The starting design was a 74-residue minibinder, set against a DUF4123 domain-containing protein from Morganella morganii.

Target sequence: MATWRTWIKQAGGGNIYFLLNKLAQPDPVVQFYAADWVEESYPLYAGTSLSHLREQGPWLVKVKWQNLNNMAEALDTHLFPGSGWAYHSTETYEDQIIHWQRQHFVIFQGGRTDFPLI

Starting binder: MISVFAELDPGWVIEARVNSPRALRILGIAIDAVRRMPNPTPEELDRKMREILRELVPRVDEPPVFEIELRRRQ

Computed backbone of the complex, before any changes:
């Protein structure tokens, strides 16, 4: 049985990052801000050849450490399918932007058309 | 290892661990692809995940590591 609460505990003390799909309804970035869960956010298409689509593309969100338990409870009581997905990393928010935009995601427009959002 | 949690519809979760940002990107492509499948069975999800990984993972001496589980939500 998989829950956000158990996953966050198993992920340990590193940072929690979300990749959010702005095209989901309701807009999950707006929802995360309204809940006060966002420490930092960055539209990953900004500064790339897809910058004109930044309000429709994936957003990287670093979650406020202080709100992890409240967030986990809220997500465990409400399904967010298609809104996004999360991962844990001990590396910084700035490192995540670099990883997603450079060799790993700078080619969003150059490769498979099946994956425009991430 | 980077730990991953992705909700799928209906009532499934991908929990995964990967060993690099490159592996994470490949997994993200796979997650996005399986989310587009209409009403997939667990077997269809597993097959699609394996197909995508087989296509995208480089054939090198030390390939990226993927530990992937499909689990019930809750």
């Amino acid at each position: 049985m998989a829950t956000w609460r158990t996953w966050i505990k198993q992920a340990g003390g590193g940072n929690i990052y979300f990749l959010l799909n702005k095209l989901a309804q309701p807009d999950p970035v707006v929802q995360f801000y309204a809940a006060d869960w966002v420490e930092e956010s960055y539209p990953l298409y900004a500064g790339t050849s897809l910058s004109h689509l930044r309000e429709q593309g994936p957003w990287l969100v670093k979650v406020k450490w202080q709100n992890l338990n409240n967030m986990a409870e809220a997500l465990d009581t409400h399904l967010f399918p298609g809104s996004g997905w999360a991962y844990h990393s001990t590396e910084t928010y700035e490192d995540q932007i670099i990883h997603w935009q450079r060799q790993h995601f700078v080619i969003f427009q150059g490769g498979r058309t099946d994956f425009p959002l991430i | 290892m980077i730990s991953v949690f992705a909700e799928l519809d209906p009532g499934w979760v991908i929990e995964a661990r990967v060993n690099s940002p490159r592996a994470l990107r490949i997994l993200g492509i796979a997650i996005d692809a399986v989310r587009r499948m209409p009403n997939p069975t667990p077997e269809e999800l597993d097959r699609k995940m394996r197909e995508i990984l087989r296509e995208l993972v480089p054939r090198v001496d030390e390939p990226p590591v993927f530990e992937i589980e499909l689990r019930r939500r809750q």

The binder's first strand paired with the target's strand at Ala86 and His88. Its first helix lay across target Trp85, Tyr87 and Trp100, and its tail met the target's N-terminus and Asp76. All structures and outcomes described here were computed, and none was verified by measurement.

## Round 1: Ile29→Ala

Ile29, on the binder's first helix, grazed target Phe115 and Ile118. Mutation to alanine was expected to leave the complex about as stable. Alanine rested against target Leu117, perhaps offsetting the lost bulk. The starting design remained the parent, the best design so far, which only an improvement would replace.

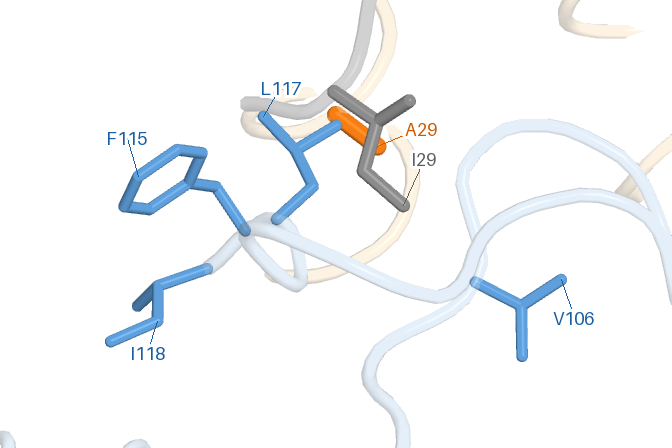
Ile29→Ala near target Phe115, Leu117 and Ile118, with the old side chain gray, the new one orange and target residues blue. Throughout, dashed lines are the polar contacts of just the one model drawn; the text counts only contacts that most of the models share.

## Round 2: Phe5→Met

Phe5, on the first strand, lay against target Ala2, Thr3, Trp4 and Trp7. With methionine, predicted binding deteriorated. The Ala2 contact disappeared, as did binder Arg71's hydrogen bond to target Met1. A flexible chain probably filled this site less fully than a ring.

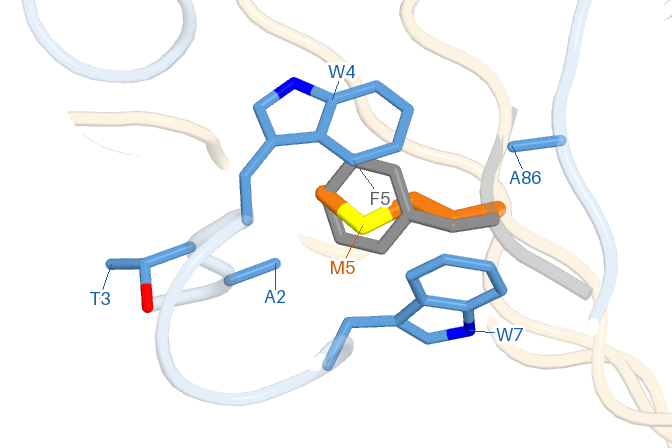
Phe5→Met among target Ala2, Thr3, Trp4 and Trp7.

## Round 3: Phe5→Asp

The same phenylalanine, whose backbone paired with target Ala86, next became aspartate. Modelled affinity was far lower than the parent's. The binder could not be placed reliably, plausibly because burying a charge beside two tryptophans is costly.

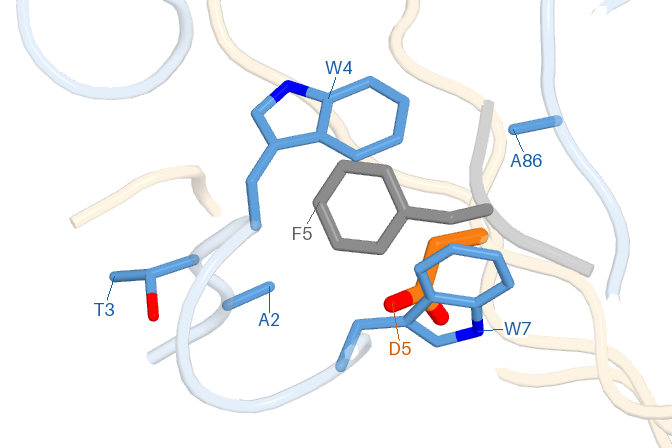
Phe5→Asp laid onto the parent's pose, near target Trp4, Trp7 and Ala86.

## Round 4: Ala6→Met

Ala6, on the first strand, touched target Trp85. Methionine was expected to weaken the complex. It still met Trp85, but binder Pro21 lost target His99, which binder Arg25 picked up. The extra bulk may have nudged the helix.

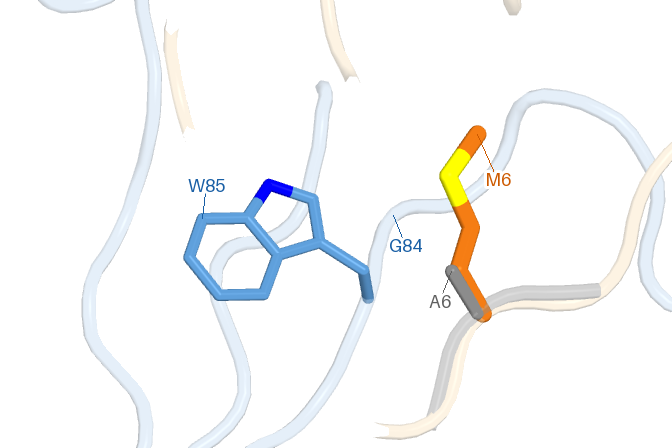
Ala6→Met beside target Gly84 and Trp85.

## Round 5: Phe5→Val

Valine replaced the ring that spanned target Ala2, Thr3, Trp4 and Trp7. Computed binding deteriorated sharply. Valine kept the backbone pairing but reached only the tryptophans, and binder Ala6 and Val13 lost their contacts. Being hydrophobic and suited to a strand was apparently not enough without reach.

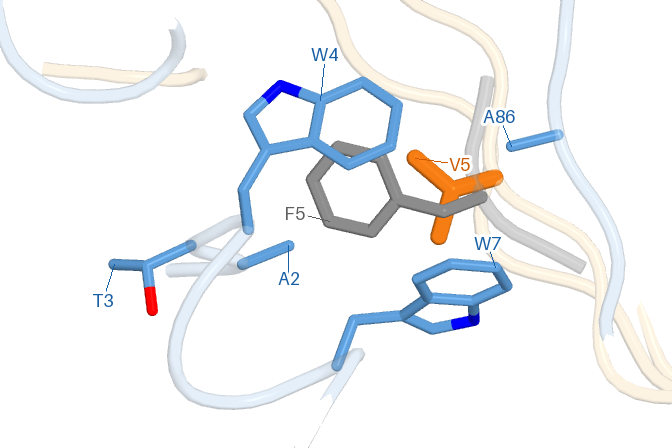
Phe5→Val among target Ala2, Thr3, Trp4 and Trp7.

## Round 6: Pro21→His

Pro21, early in the first helix, leaned on target His99. The histidine variant had higher predicted affinity and became the parent. It kept His99, added target Trp100 and hydrogen-bonded to target Gln96, although binder Ala6 left target Trp85. The added contacts may have helped, as may simply removing proline's backbone constraint.

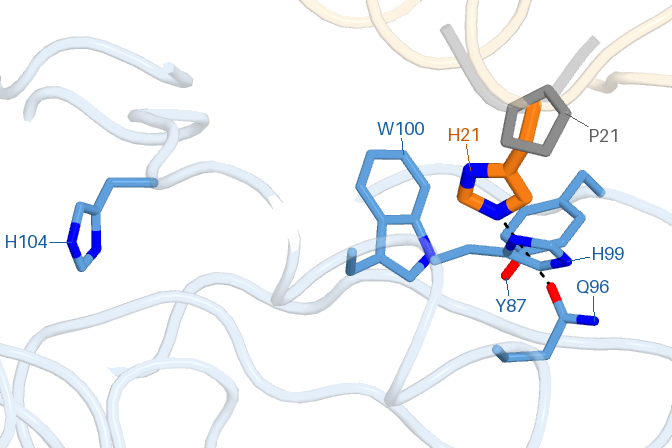
Pro21→His near target Gln96, His99 and Trp100.

## Round 7: Arg71→Met

Arg71, on the third strand, lay against target Ala2. Methionine was expected to leave the complex essentially unchanged in strength. It held the same contact, suggesting that the charge contributed little.

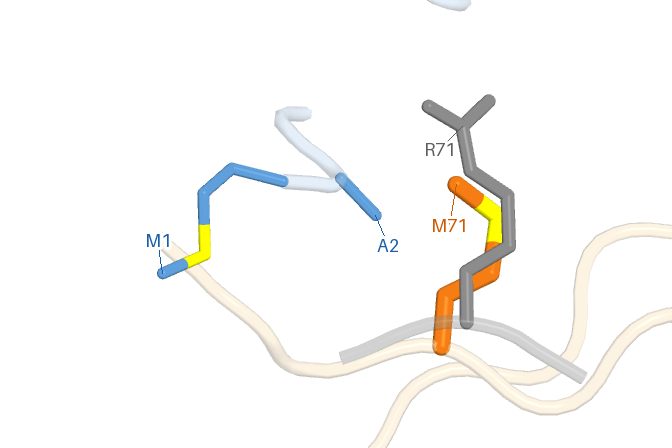
Arg71→Met beside target Met1 and Ala2.

## Round 8: Glu7→Tyr

Glu7, on the first strand, touched and hydrogen-bonded to target Trp4. With tyrosine, modelled binding deteriorated. The ring still touched Trp4 but bonded to target Asp76 instead, and the binder's tail lost hydrogen bonds to target Ala2 and Leu75 while gaining one to His78. The losses probably outweighed the gains.

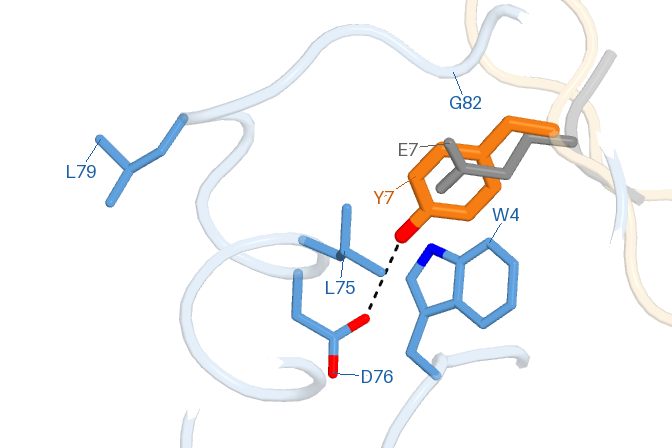
Glu7→Tyr near target Trp4, Leu75 and Asp76.

## Round 9: His21→Ser

Binder His21 contacted target Gln96, His99 and Trp100. The serine variant's predicted affinity was similar to the parent's, and histidine stayed. Serine kept only His99, which hinted that the earlier gain owed something to losing proline, though new contacts from binder Glu7 and Arg73 may have compensated.

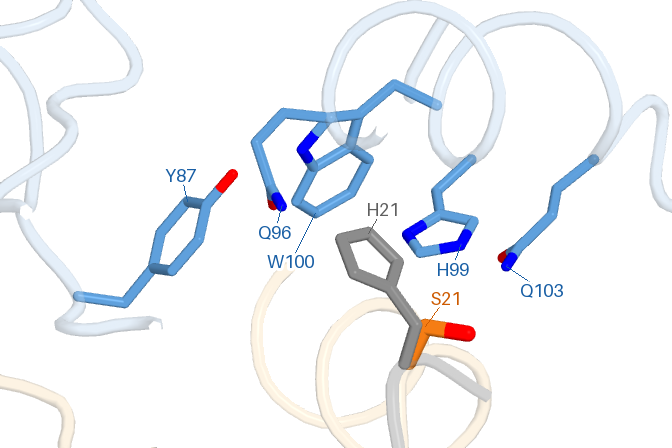
His21→Ser near target Gln96, His99 and Trp100.

## Round 10: Ser3→Thr

Binder Ser3 hydrogen-bonded to target Trp7 and paired backbones with target His88. Threonine was expected to strengthen the complex, and it joined His21 in the parent. Both bonds persisted, while binder Ala6, Glu7 and Ile29 gained contact with target Trp85, Phe80 and Phe108, respectively. Threonine's β-branch favors extended backbones and may have steadied the strand.

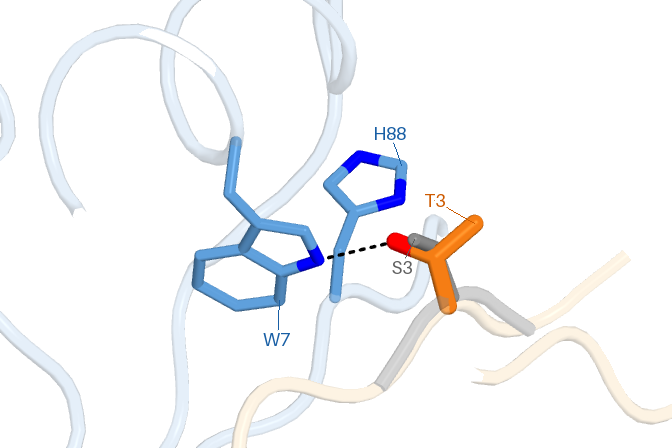
Ser3→Thr beside target Trp7 and His88.

## Round 11: Lys48→Arg

Lys48, on the second helix, had no lasting contact with the target. With arginine, predicted binding remained comparable. Arginine found no partner either, as befits a position away from the interface.

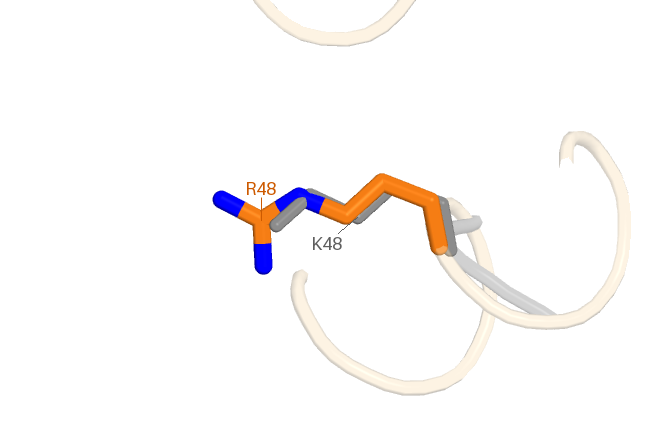
Lys48→Arg, with no target residue near enough to draw.

## Round 12: Asp32→Glu

Asp32, on the first helix, lacked a consistent target partner. The glutamate variant's modelled affinity was similar to the parent's. The longer chain hydrogen-bonded to target Trp85 and touched Ile118, but the cost of ordering and desolvating it may have cancelled the benefit.

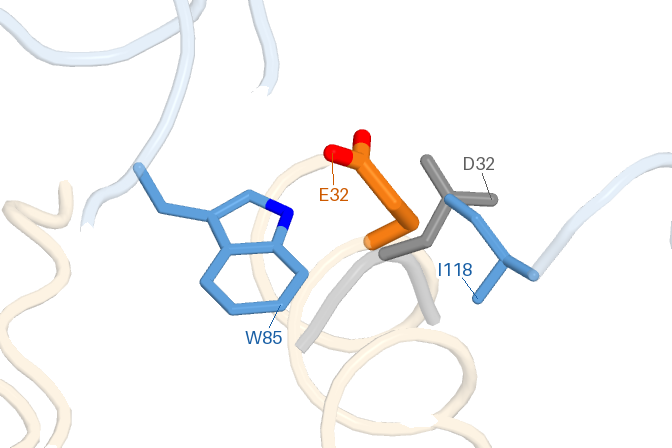
Asp32→Glu near target Trp85 and Ile118.

## Round 13: Gln74→Asn

Gln74, the binder's last residue, rested on target Met1. Shortening it to asparagine was expected to make little difference to the complex. Asparagine only brushed Met1, so this terminal contact was probably minor.

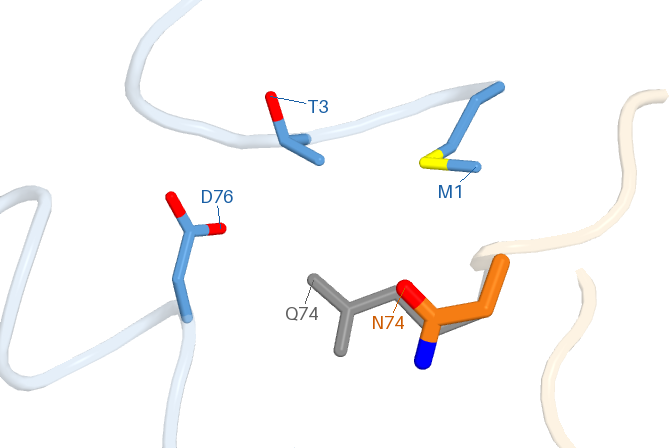
Gln74→Asn near target Met1, Thr3 and Asp76.

## Round 14: Leu24→Ile

Leu24, on the first helix, sat among target Trp85, Tyr87 and Trp100. With its isomer, computed binding deteriorated greatly. Isoleucine touched the same three rings, so its contacts did not explain the drop. Branching nearer the backbone may have spoiled the fit, consistent with binder Glu7 and Ile29 losing target Phe80 and Phe108.

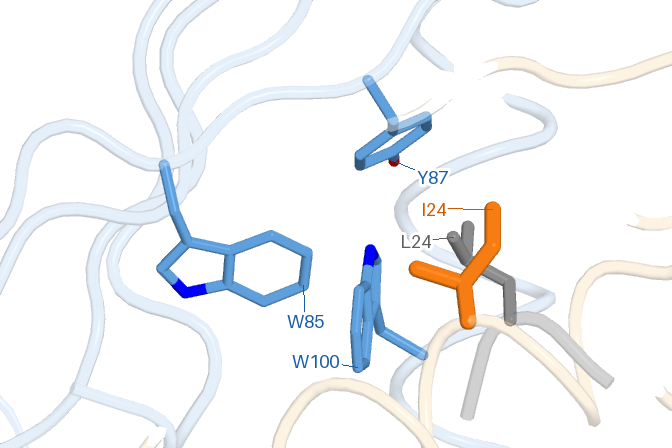
Leu24→Ile among target Trp85, Tyr87 and Trp100.

## Round 15: Arg71→Gln

Binder Arg71, still against target Ala2, became glutamine. Predicted affinity stayed near the parent's. Glutamine kept the contact, as methionine had, so the aliphatic stem common to all three seemed sufficient.

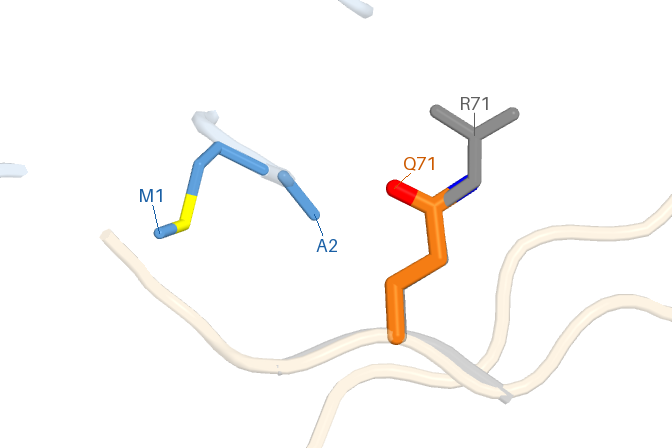
Arg71→Gln beside target Met1 and Ala2.

## Round 16: Gly28→Ala

Gly28, on the first helix, scarcely reached target Trp85. Alanine was expected to leave the complex about as strong. Its methyl met target Trp85 and Trp100, but binder Ile29 and Arg35 lost target Phe108 and Gly82, possibly an even trade.

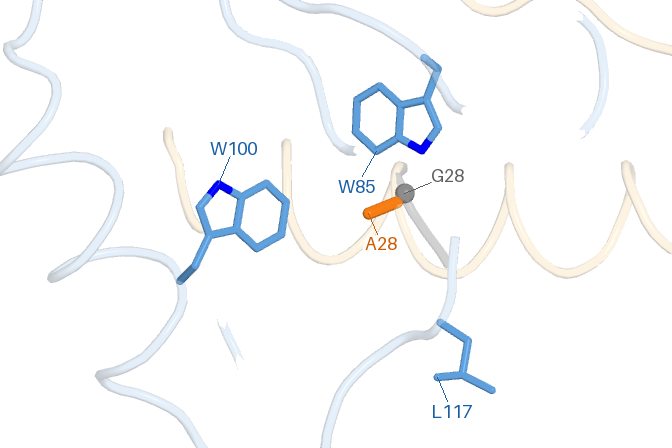
Gly28→Ala near target Trp85, Trp100 and Leu117.

## Round 17: Arg73→Lys

Arg73, in the binder's tail, hydrogen-bonded to the backbone of target Leu75, Asp76 and His78. With lysine, modelled binding remained comparable. The bonds to Leu75 and His78 survived, suggesting that either long, cationic donor suited this site.

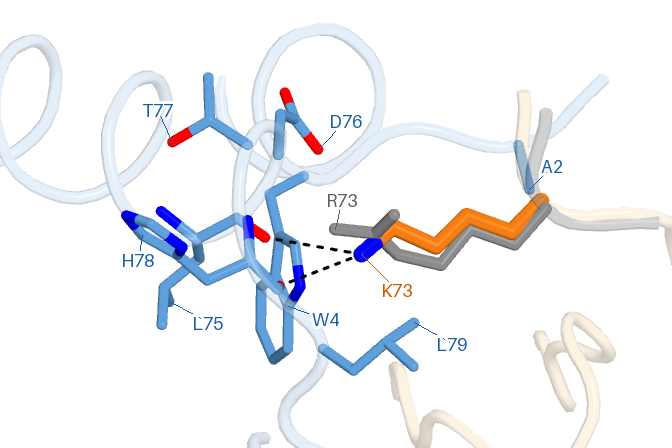
Arg73→Lys near target Leu75, Asp76 and His78.

## Round 18: Pro40→Ala

Pro40, in a binder loop, made no persistent target contact. The alanine variant's computed affinity was similar to the parent's. Alanine made none either, and the loop apparently did not need proline's rigidity.

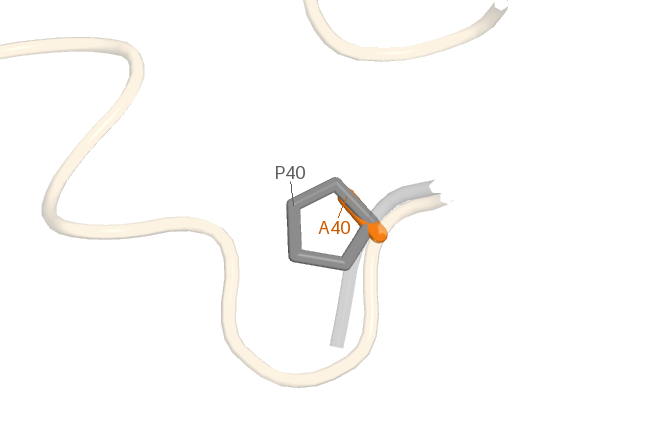
Pro40→Ala, with no target residue near enough to draw.

## Round 19: Leu8→Asp

Leu8, ending the first strand, only skimmed target Pro81. Aspartate was expected to weaken the complex severely. It had no stable target partner, and neighboring binder Glu7 and Asp9 lost their hold on target Phe80 and Pro81. Leucine may have supported the binder's own fold and thereby positioned its neighbors.

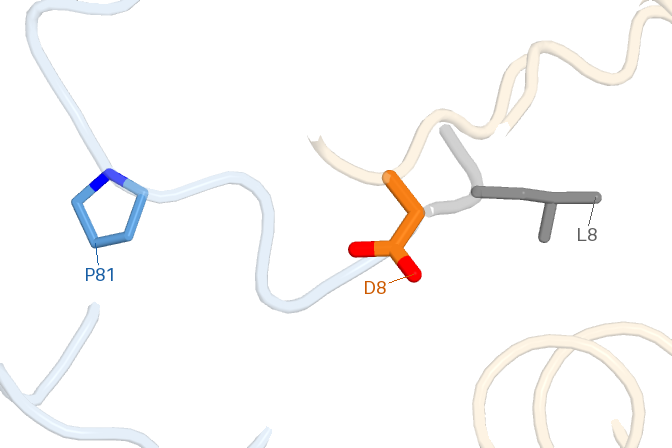
Leu8→Asp beside target Pro81.

## The final design and what the target favors

The best design carried Ser3→Thr/Pro21→His and was predicted to bind better than the start, with a confidently modelled interface.

Final binder: MITVFAELDPGWVIEARVNSHRALRILGIAIDAVRRMPNPTPEELDRKMREILRELVPRVDEPPVFEIELRRRQ

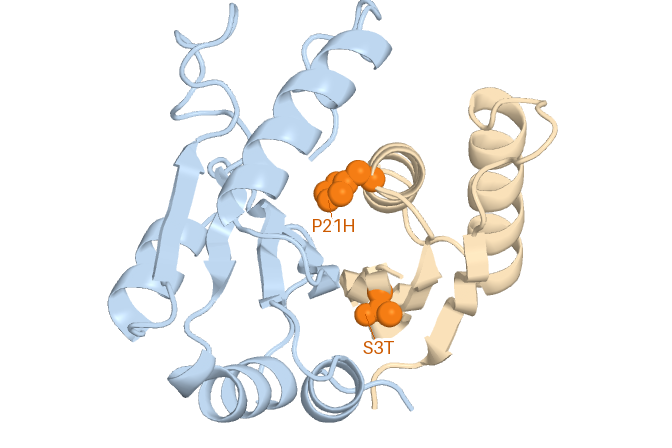
The final complex, with the target pale blue, the binder pale orange and the side chains from Ser3→Thr/Pro21→His as orange spheres.

The predictions favored a binder strand paired with target Ala86 and His88. Along it, they preferred threonine at position 3, bonding to target Trp7, and phenylalanine at 5, spanning the target's N-terminal residues. A small alanine suited position 6 against target Trp85, glutamate suited 7 beside target Trp4, and leucine suited 8 despite little direct contact.

On the binder's helix, they favored leucine at 24 among target Trp85, Tyr87 and Trp100, and histidine or serine over proline at 21. His21 touched only target His99 in the final model, so its extra contacts were doubtful. In the tail, either arginine or lysine at 73 served as a donor to the target's backbone. Binder positions 28, 29, 32, 40, 48, 71 and 74 tolerated the mutations tried, without predicted gain.

The predictions argued most strongly against aspartate at 5 or 8, valine at 5 and isoleucine at 24, and also against methionine at 5 or 6 and tyrosine at 7. Side chains that fitted the target's aromatic surfaces appeared to matter more than added contacts.